# Minibinder design against an Elsinoaceae major facilitator superfamily domain-containing protein

The target is a major facilitator superfamily domain-containing protein from Elsinoaceae, possibly a single domain of it.

Target sequence: MPSLVQNALLLESLGNILGGLSFLLTPRLTLSLLVRDPSALNPLSLTLWQMLGGITLALTVPLLAAYSDTPTGEAQRRSAYVTLGMGEGVIVPLLLAGWVKGSSPFGEGMVFGGSAVLAGAAAWRVWCLVVRPEVMAVDGGRKGQ

Starting binder sequence: MIILLIILVIQVVLAYQQYVLLFDTLKDEKEEEKLEEKEEGLPEEEREEKKRERREEREKKRDKKVFKMHIIQIIFLVIMIKIIFKLN

Modelled complex:
């Protein structure tokens, strides 16, 4: 039976695949939903968004490796959550600083909704790493020792 | 525009760090298989102690590498935030 972290990894990987493909294949549609003024989008903005989609797909490979019930998977789970938590901790202040400065191209939904989602994900990763570290283990809880 | 570039750079750094750690982990697993094969002639208690010692050393090494990566990332964040406030 998959552990709580394995289910979270699979869900996150699925979201990354769907999100990454949507950024890559329909960049104008997806970016237009997030920016304040869709008419200000230009080829450079769309290309950067597509590149972000591509790198999101590339990031999914280590996440799927972290899913496996092997020593490689266990080590990768811990590394992935620490690294992604730090990434979220960097992006949230970036979004909020842009809003405070008044220079953000993103709408209120992206700035505050995006920050809430990323902060929640970061809190989840810290909870798994510090409060309940046993959920990161390969066995999750060996039965009938 | 600039914020998209910064987000992209952050994601590239994260992906790079994750791939480096993945390849290090795969290499450690391969090395462990070789060492376990060489150690099969030893008493079970001694084999398990050696495995535990290697695992602890590898975990400490990974934690240290991850810590260094995050220090670099924090420095990068400070620089990027400073650039954003200057560019308006």
């Amino acid at each position: 039976m998959p552990s709580l972290v394995q289910n979270a990894l699979l869900l996150e990987s699925l979201g990354n695949i769907l999100g990454g493909l949507s950024f890559l294949l329909t960049p104008r549609l997806t970016l237009s939903l997030l920016v304040r003024d869709p008419s200000a989008l230009n080829p450079l903005s769309l290309t950067l968004w597509q590149m972000l989609g591509g790198i999101t797909l590339a990031l999914t490979v280590p996440l799927l490796a972290a899913y496996s019930d092997t020593p490689t998977g266990e080590a990768q789970r811990r590394s992935a959550y620490v690294t992604l938590g730090m990434g979220e901790g960097v992006i949230v202040p970036l979004l909020l600083a842009g809003w405070v400065k008044g220079s953000s191209p993103f709408g209120e939904g992206m700035v505050f909704g995006g920050s809430a989602v990323l902060a929640g994900a970061a809190a989840w990763r810290v909870w798994c790493l510090v409060v309940r570290p046993e959920v990161m283990a390969v066995d999750g809880g060996r039965k009938g020792q | 525009m600039i914020i998209l570039l910064i987000i992209l750079v952050i994601q590239v750094v994260l992906a790079y760090q994750q791939y480096v750690l993945l390849f290090d982990t795969l290499k450690d697993e391969k090395e462990e298989e070789k060492l376990e094969e060489k150690e099969e002639g030893l008493p079970e208690e001694e084999r398990e102690e050696k495995k535990r010692e290697r695992r602890e050393e590898r975990e400490k090494k990974r934690d240290k590498k991850v810590f260094k990566m995050h220090i670099i990332q924090i420095i990068f964040l400070v620089i990027m935030i400073k650039i954003i406030f200057k560019l308006n």

All structures and outcomes here are computed predictions, and none comes from an experiment.

## 1. Q11L

Gln11, in the binder's first helix, lies against the target's Leu52 and Ile55. Looking at Q11L, the predicted binding verdict is favorable. Leu11 touches only Ile55, which the binder's Leu8 now reaches too. A hydrocarbon side chain probably suits this greasy surface better than an amide with no hydrogen-bond partner. This variant becomes the template.

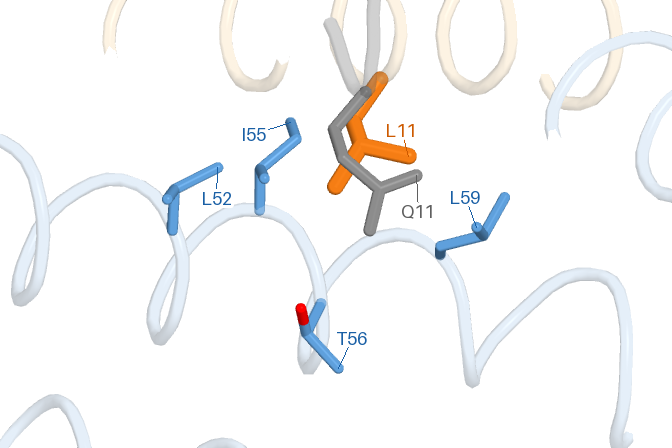
Q11L, with the old side chain in gray, the new one in orange, and target residues Leu52, Ile55, Thr56 and Leu59 in blue. In every panel, a dashed line is a polar contact in that particular model; the text goes by what most predictions agree on, which may be fewer bonds.

## 2. L8Y

The binder's Leu8 rests on the target's Met51, Leu52 and Ile55. In the model, L8Y destabilizes the complex. The variant has no reliable pose, so its contacts cannot explain the result, though a rigid ring may fit poorly where leucine sat. The template keeps Leu8.

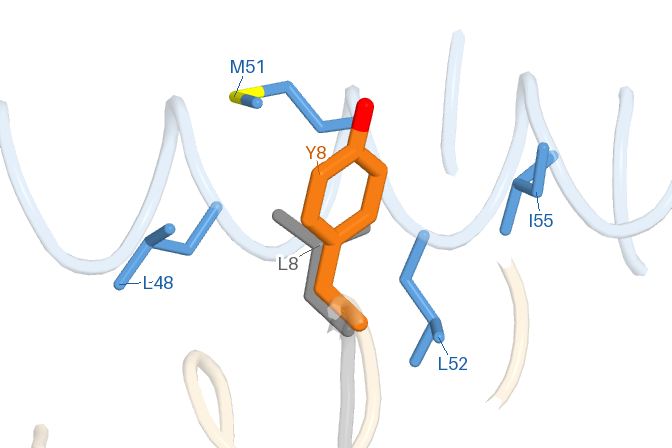
L8Y near target residues Leu48, Met51, Leu52 and Ile55.

## 3. T25V

Thr25, further along the binder's first helix, touches the target's Thr72. T25V is predicted to leave an about equally good binder. Val25 holds the same contact, while nonpolar contacts come and go elsewhere on the helix. Valine is close to threonine in size, and the hydroxyl it replaces seems to matter little. The replacement is not kept.

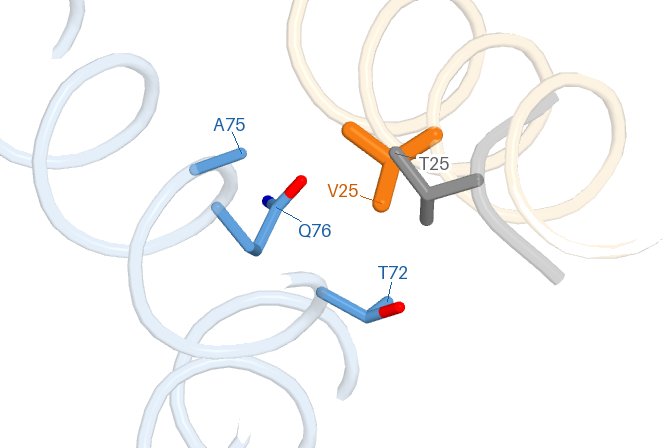
T25V near target residues Thr72, Ala75 and Gln76.

## 4. E56K/I84Y

Both positions are in the binder's second helix, where Glu56 has no lasting target contact and Ile84 leans on the target's Leu94. The computed verdict on the pair is strongly favorable.

Lys56 also stays clear of the target. Tyr84 still touches Leu94 and adds a hydrogen bond to its backbone, and the binder's Phe85 joins it against that leucine. A ring tipped with a hydroxyl plausibly serves both packing and polar bonding here, but the gain cannot be assigned to either replacement alone. Both enter the template.

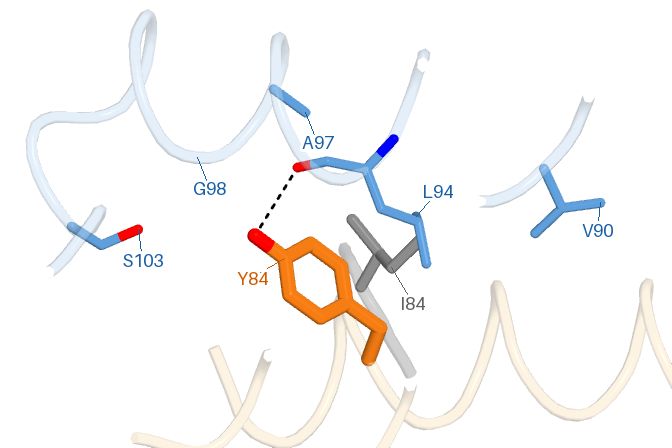
I84Y near target residues Val90, Leu94, Ala97, Gly98 and Ser103.

## 5. L4N/L22E

In the binder's first helix, Leu4 sits against the target's Leu48, Trp49 and Phe106, and Leu22 against its Ala65 and Gln76. The predicted outcome is a greatly destabilized complex. No dependable pose emerges. Putting an amide and a charge in place of two contacting leucines probably costs hydrophobic packing, though their shares are unknown. Neither is kept.

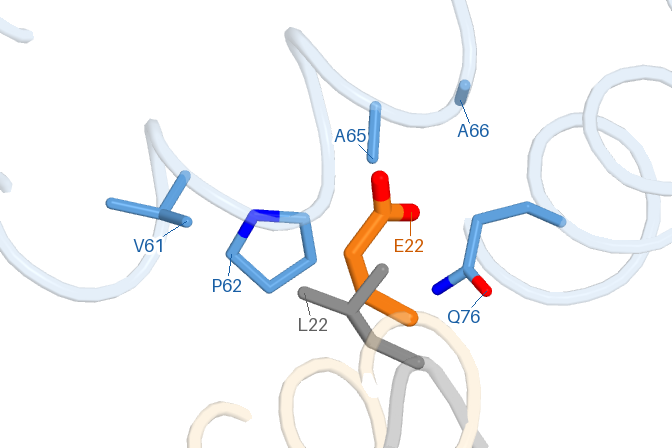
L22E, overlaid on the template's pose, near target residues Val61, Pro62, Ala65, Ala66 and Gln76.

## 6. L8Y

In the template carrying Lys56 and Tyr84, the binder's Leu8 touches the target's Met51 and Leu52. Here L8Y is expected to leave a much weaker binder.

Tyr8 reaches both residues as well as Ile55. Further away, the binder's Gln18 and Gln73 lose hydrogen bonds to the target's Ala80 backbone and Thr83, respectively. The larger ring may nudge the binder out of its seat, so that a local gain costs contacts elsewhere. Leu8 stays.

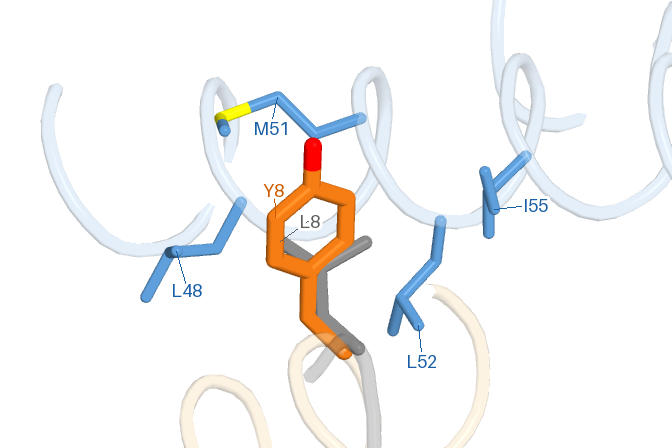
L8Y beside target residues Leu48, Met51, Leu52 and Ile55.

## 7. M1Y

Met1, at the binder's N-terminus, touches the target's Ser45 and the loop residue Pro105. The predicted verdict on M1Y is strongly unfavorable. The model finds no trustworthy pose to explain this, but a stiff ring may be unable to follow methionine's flexible path. The template is unchanged.

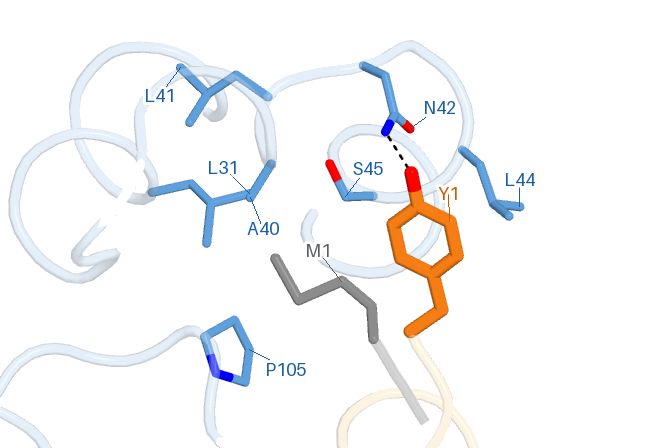
M1Y near target residues Leu31, Ala40, Leu41, Asn42, Leu44, Ser45 and Pro105.

## 8. M1V

Valine replaces the same binder methionine, which spans the target's Ser45 and Pro105. M1V greatly destabilizes the modelled complex. Val1 touches Leu44 instead, and the binder's Ile3 and Phe85 both leave the target's Leu94. With tyrosine also faring badly, the position seems to need methionine's slender reach as well as its nonpolar character. Met1 is retained.

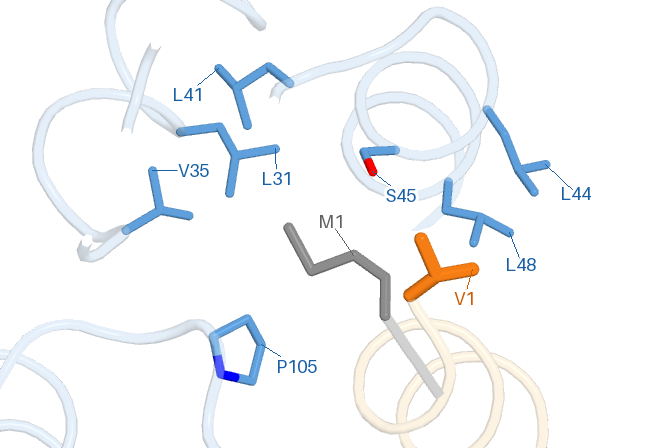
M1V near target residues Leu31, Val35, Leu41, Leu44, Ser45, Leu48 and Pro105.

## 9. T25L

The binder's Thr25 contacts only Thr72 of the target. T25L makes the design a stronger binder in the prediction. Leu25 keeps that contact and extends along the target helix to Ala75 and Gln76. Since the shorter valine made no clear difference on an earlier template, the added reach is the likely benefit. Leu25 joins the template.

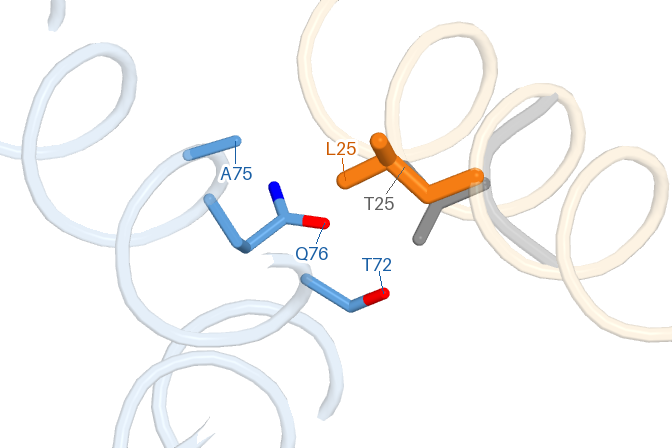
T25L near target residues Thr72, Ala75 and Gln76.

## 10. L8R

Arginine replaces the binder's Leu8, which lies on the target's Met51 and Leu52. Looking at L8R, the computed verdict is unfavorable. Arg8 touches Leu48 and Met51 but gives up Leu52, and its charge finds no partner. Like tyrosine, it probably matches this nonpolar patch less well than a compact leucine does. It is not carried forward.

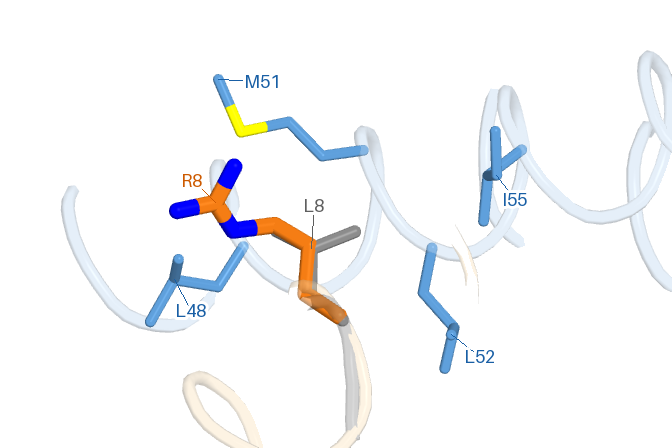
L8R near target residues Leu48, Met51, Leu52 and Ile55.

## 11. L8K/L77A

The binder's Leu8 meets the target's Met51 and Leu52, while Leu77, in its second helix, meets the target's Met86 and Val90. Together the replacements are predicted to destabilize the complex greatly.

Lys8 shifts to Leu48 and Met51, as arginine did. Ala77 only grazes its former partners, and the binder's His70 and Ile74 lose Met86. An unpaired charge and thinner packing could both contribute, and this variant does not separate them. Both leucines stay.

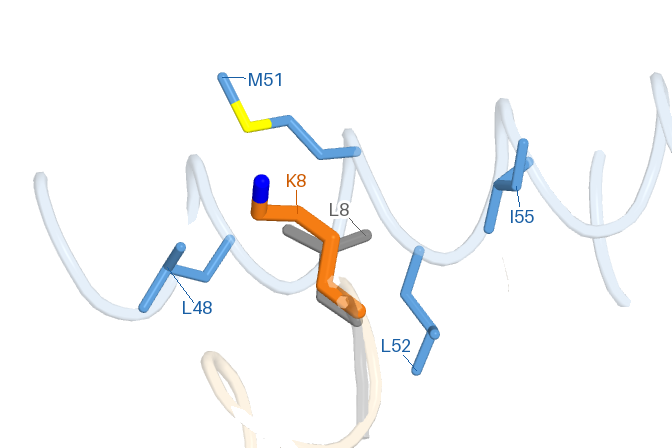
L8K near target residues Leu48, Met51, Leu52 and Ile55.

## 12. I74L

Ile74, in the binder's second helix, touches the target's Met86. I74L leaves predicted binding about as strong as before. Leu74 has no persistent target contact, so this one appears dispensable, perhaps because the binder's His70 and Leu77 also cover Met86. The template keeps Ile74.

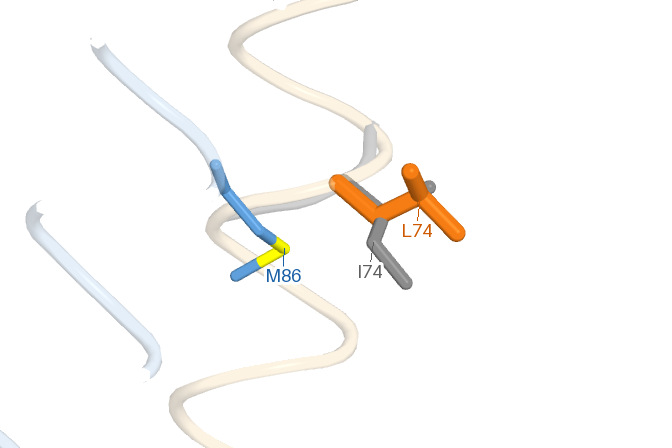
I74L near target residue Met86.

## 13. M1E/L5M

The binder's Met1 contacts the target's Ser45 and Pro105, and its Leu5 contacts the target's Leu48. The modelled verdict on M1E/L5M is strongly unfavorable.

Met5 preserves the Leu48 contact, while Glu1 moves to Leu44 and hydrogen-bonds to Asn42. The binder's Ile3 leaves the target's Leu94, and Tyr84 loses a hydrogen bond to the target's Gly98 backbone. The resemblance to M1V points toward position 1, although a cost from L5M cannot be excluded. Neither is adopted.

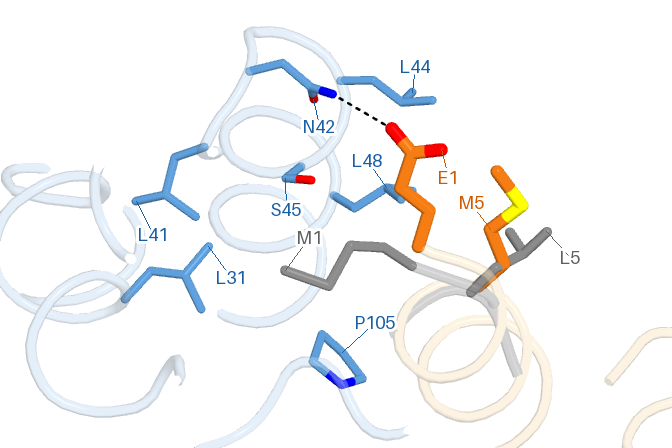
M1E/L5M near target residues Leu31, Leu41, Asn42, Leu44, Ser45, Leu48 and Pro105.

## 14. L5F/L22V

The binder's Leu5 rests on the target's Leu48, and its Leu22 on the target's Ala65 and Gln76. The computed outcome is a far less stable complex, with no reliable pose to inspect. Both new residues are hydrophobic, so shape may be the problem: too much bulk at position 5, too little reach at position 22, or both. The template is unchanged.

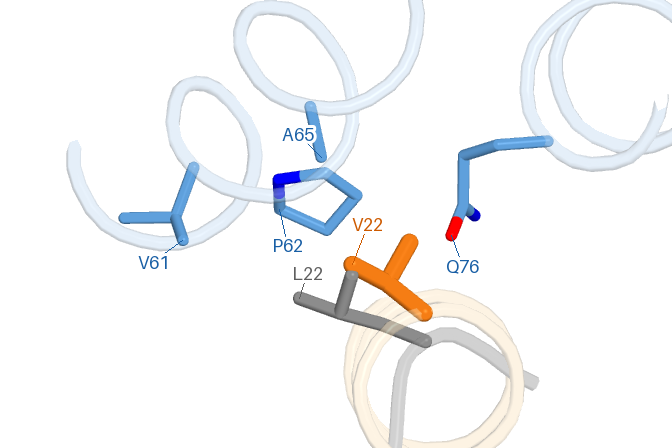
L22V, overlaid on the template's pose, near target residues Val61, Pro62, Ala65 and Gln76.

## 15. A15I

Ala15, midway along the binder's first helix, faces the target's Ile55 and Leu59. A15I is expected to leave a roughly equally good binder. Ile15 touches the same residues, which suggests that there is room for a larger side chain but little to gain from it. Ala15 stays.

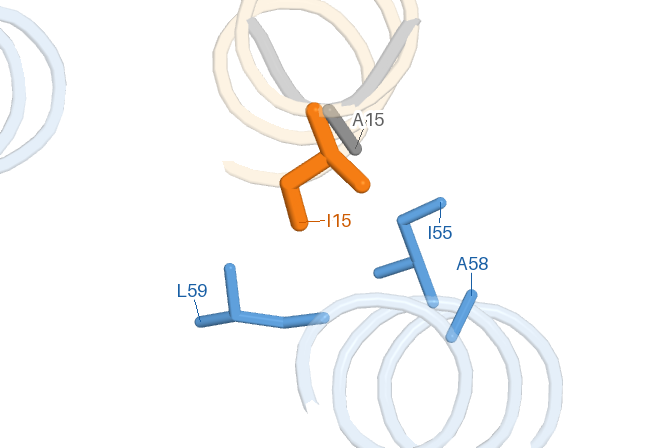
A15I near target residues Ile55, Ala58 and Leu59.

## 16. I10K

The binder's Ile10 only brushes the target's Val90 and Ile91. For I10K, the predicted verdict is strongly unfavorable.

Lys10 settles against Gly87 and Val90, where nothing offsets its charge. The binder's Leu14 picks up new contacts, but Gln18 loses hydrogen bonds to the target's Gln76, Ser79 and Ala80. A charge on this nonpolar face probably shifts the helix, so even a lightly engaged position can matter. Ile10 is retained.

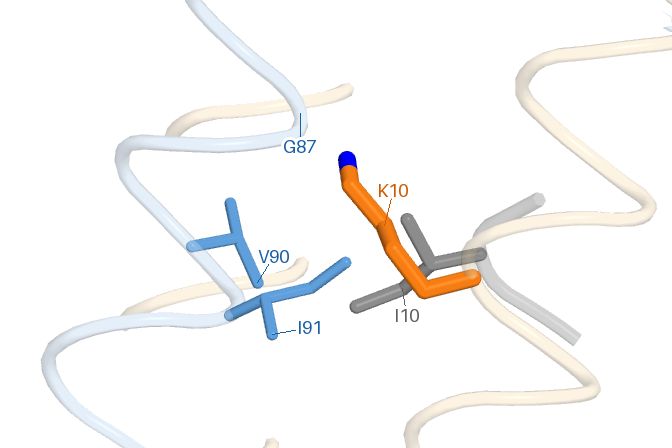
I10K near target residues Gly87, Val90 and Ile91.

## 17. Y84R

The binder's Tyr84 lies on the target's Leu94 and hydrogen-bonds to the backbone of Leu94 and Gly98. In the model, Y84R destabilizes the complex. Arg84 still touches Leu94 but makes neither bond, and the binder's Asn88 loses its backbone hydrogen bond to the target's Lys101. This supports a role for tyrosine's well-placed hydroxyl, though the new charge may also cost something. Tyr84 stays.

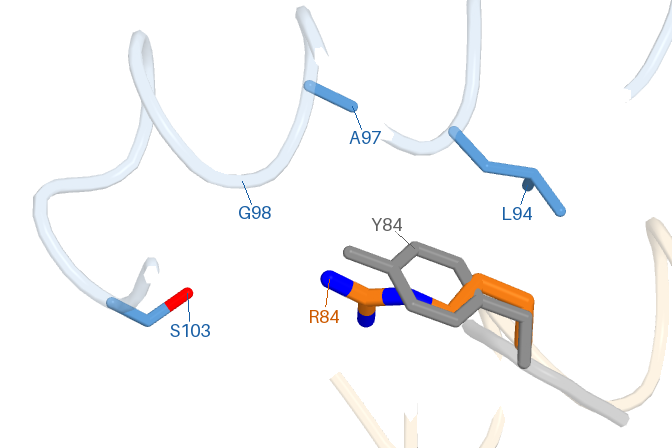
Y84R near target residues Leu94, Ala97, Gly98 and Ser103.

## 18. L21V

Leu21, in the binder's first helix, touches the target's Gln76. L21V leaves a weaker binder in the prediction. Val21 contacts Ser79 instead, and the binder's Arg62 and His70 lose the target's Ala75 and Ser79, respectively. New hydrogen bonds involving backbone atoms appear but do not seem to offset the lost packing. Valine's shorter reach and lower helix preference may both count. Leu21 is kept.

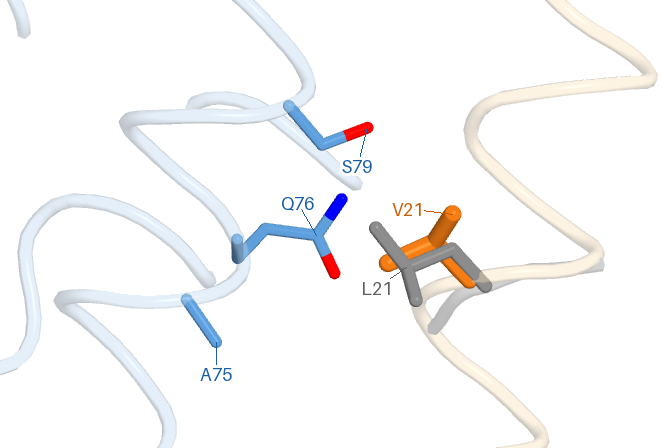
L21V near target residues Ala75, Gln76 and Ser79.

## The best design

The best design overall is variant 9, which carries Q11L/T25L/E56K/I84Y. It is predicted to bind far better than the starting design, and its interface is modelled with confidence.

Final binder sequence: MIILLIILVILVVLAYQQYVLLFDLLKDEKEEEKLEEKEEGLPEEEREEKKRERRKEREKKRDKKVFKMHIIQIIFLVIMIKIYFKLN

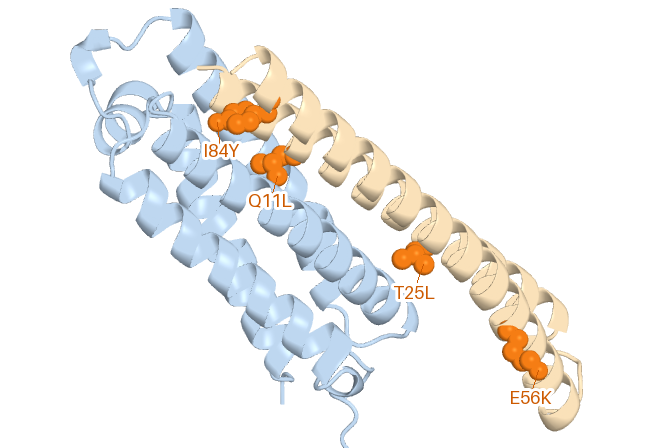
The whole final complex, with the target in pale blue, the binder in pale orange, and side chains that differ from the start as orange spheres.

## What the predictions favor for this target

The predictions favor a largely hydrophobic face with well-matched side-chain shapes. At the binder's N-terminus, flexible Met1 spans the target's Ser45 and Pro105. Binder leucines 4, 5, 8 and 11 then cover the target's nonpolar stretch from Leu48 to Ile55. Further along, leucines 21, 22 and 25 gather around the target's Gln76, where length appears to help. Leu4, Leu5 and Leu22 were changed only in paired replacements, so their individual importance is less certain, as is that of Leu77 against the target's Met86 and Val90.

Polar groups are favored where they have partners. The binder's Tyr84 combines packing with hydrogen bonds to the target's Leu94 and Gly98 backbone. Binder Gln18, never itself replaced, bonds to the target's Gln76, Ser79, Ala80 and Thr83, and loses some of these bonds in several variants with poorer predictions.

The modelled results argue against positive charge at binder positions 8, 10 and 84, tyrosine at 1 and 8, and valine at 1 and 21. Positions 15 and 74 tolerate the aliphatic replacements tried, with no clear predicted gain.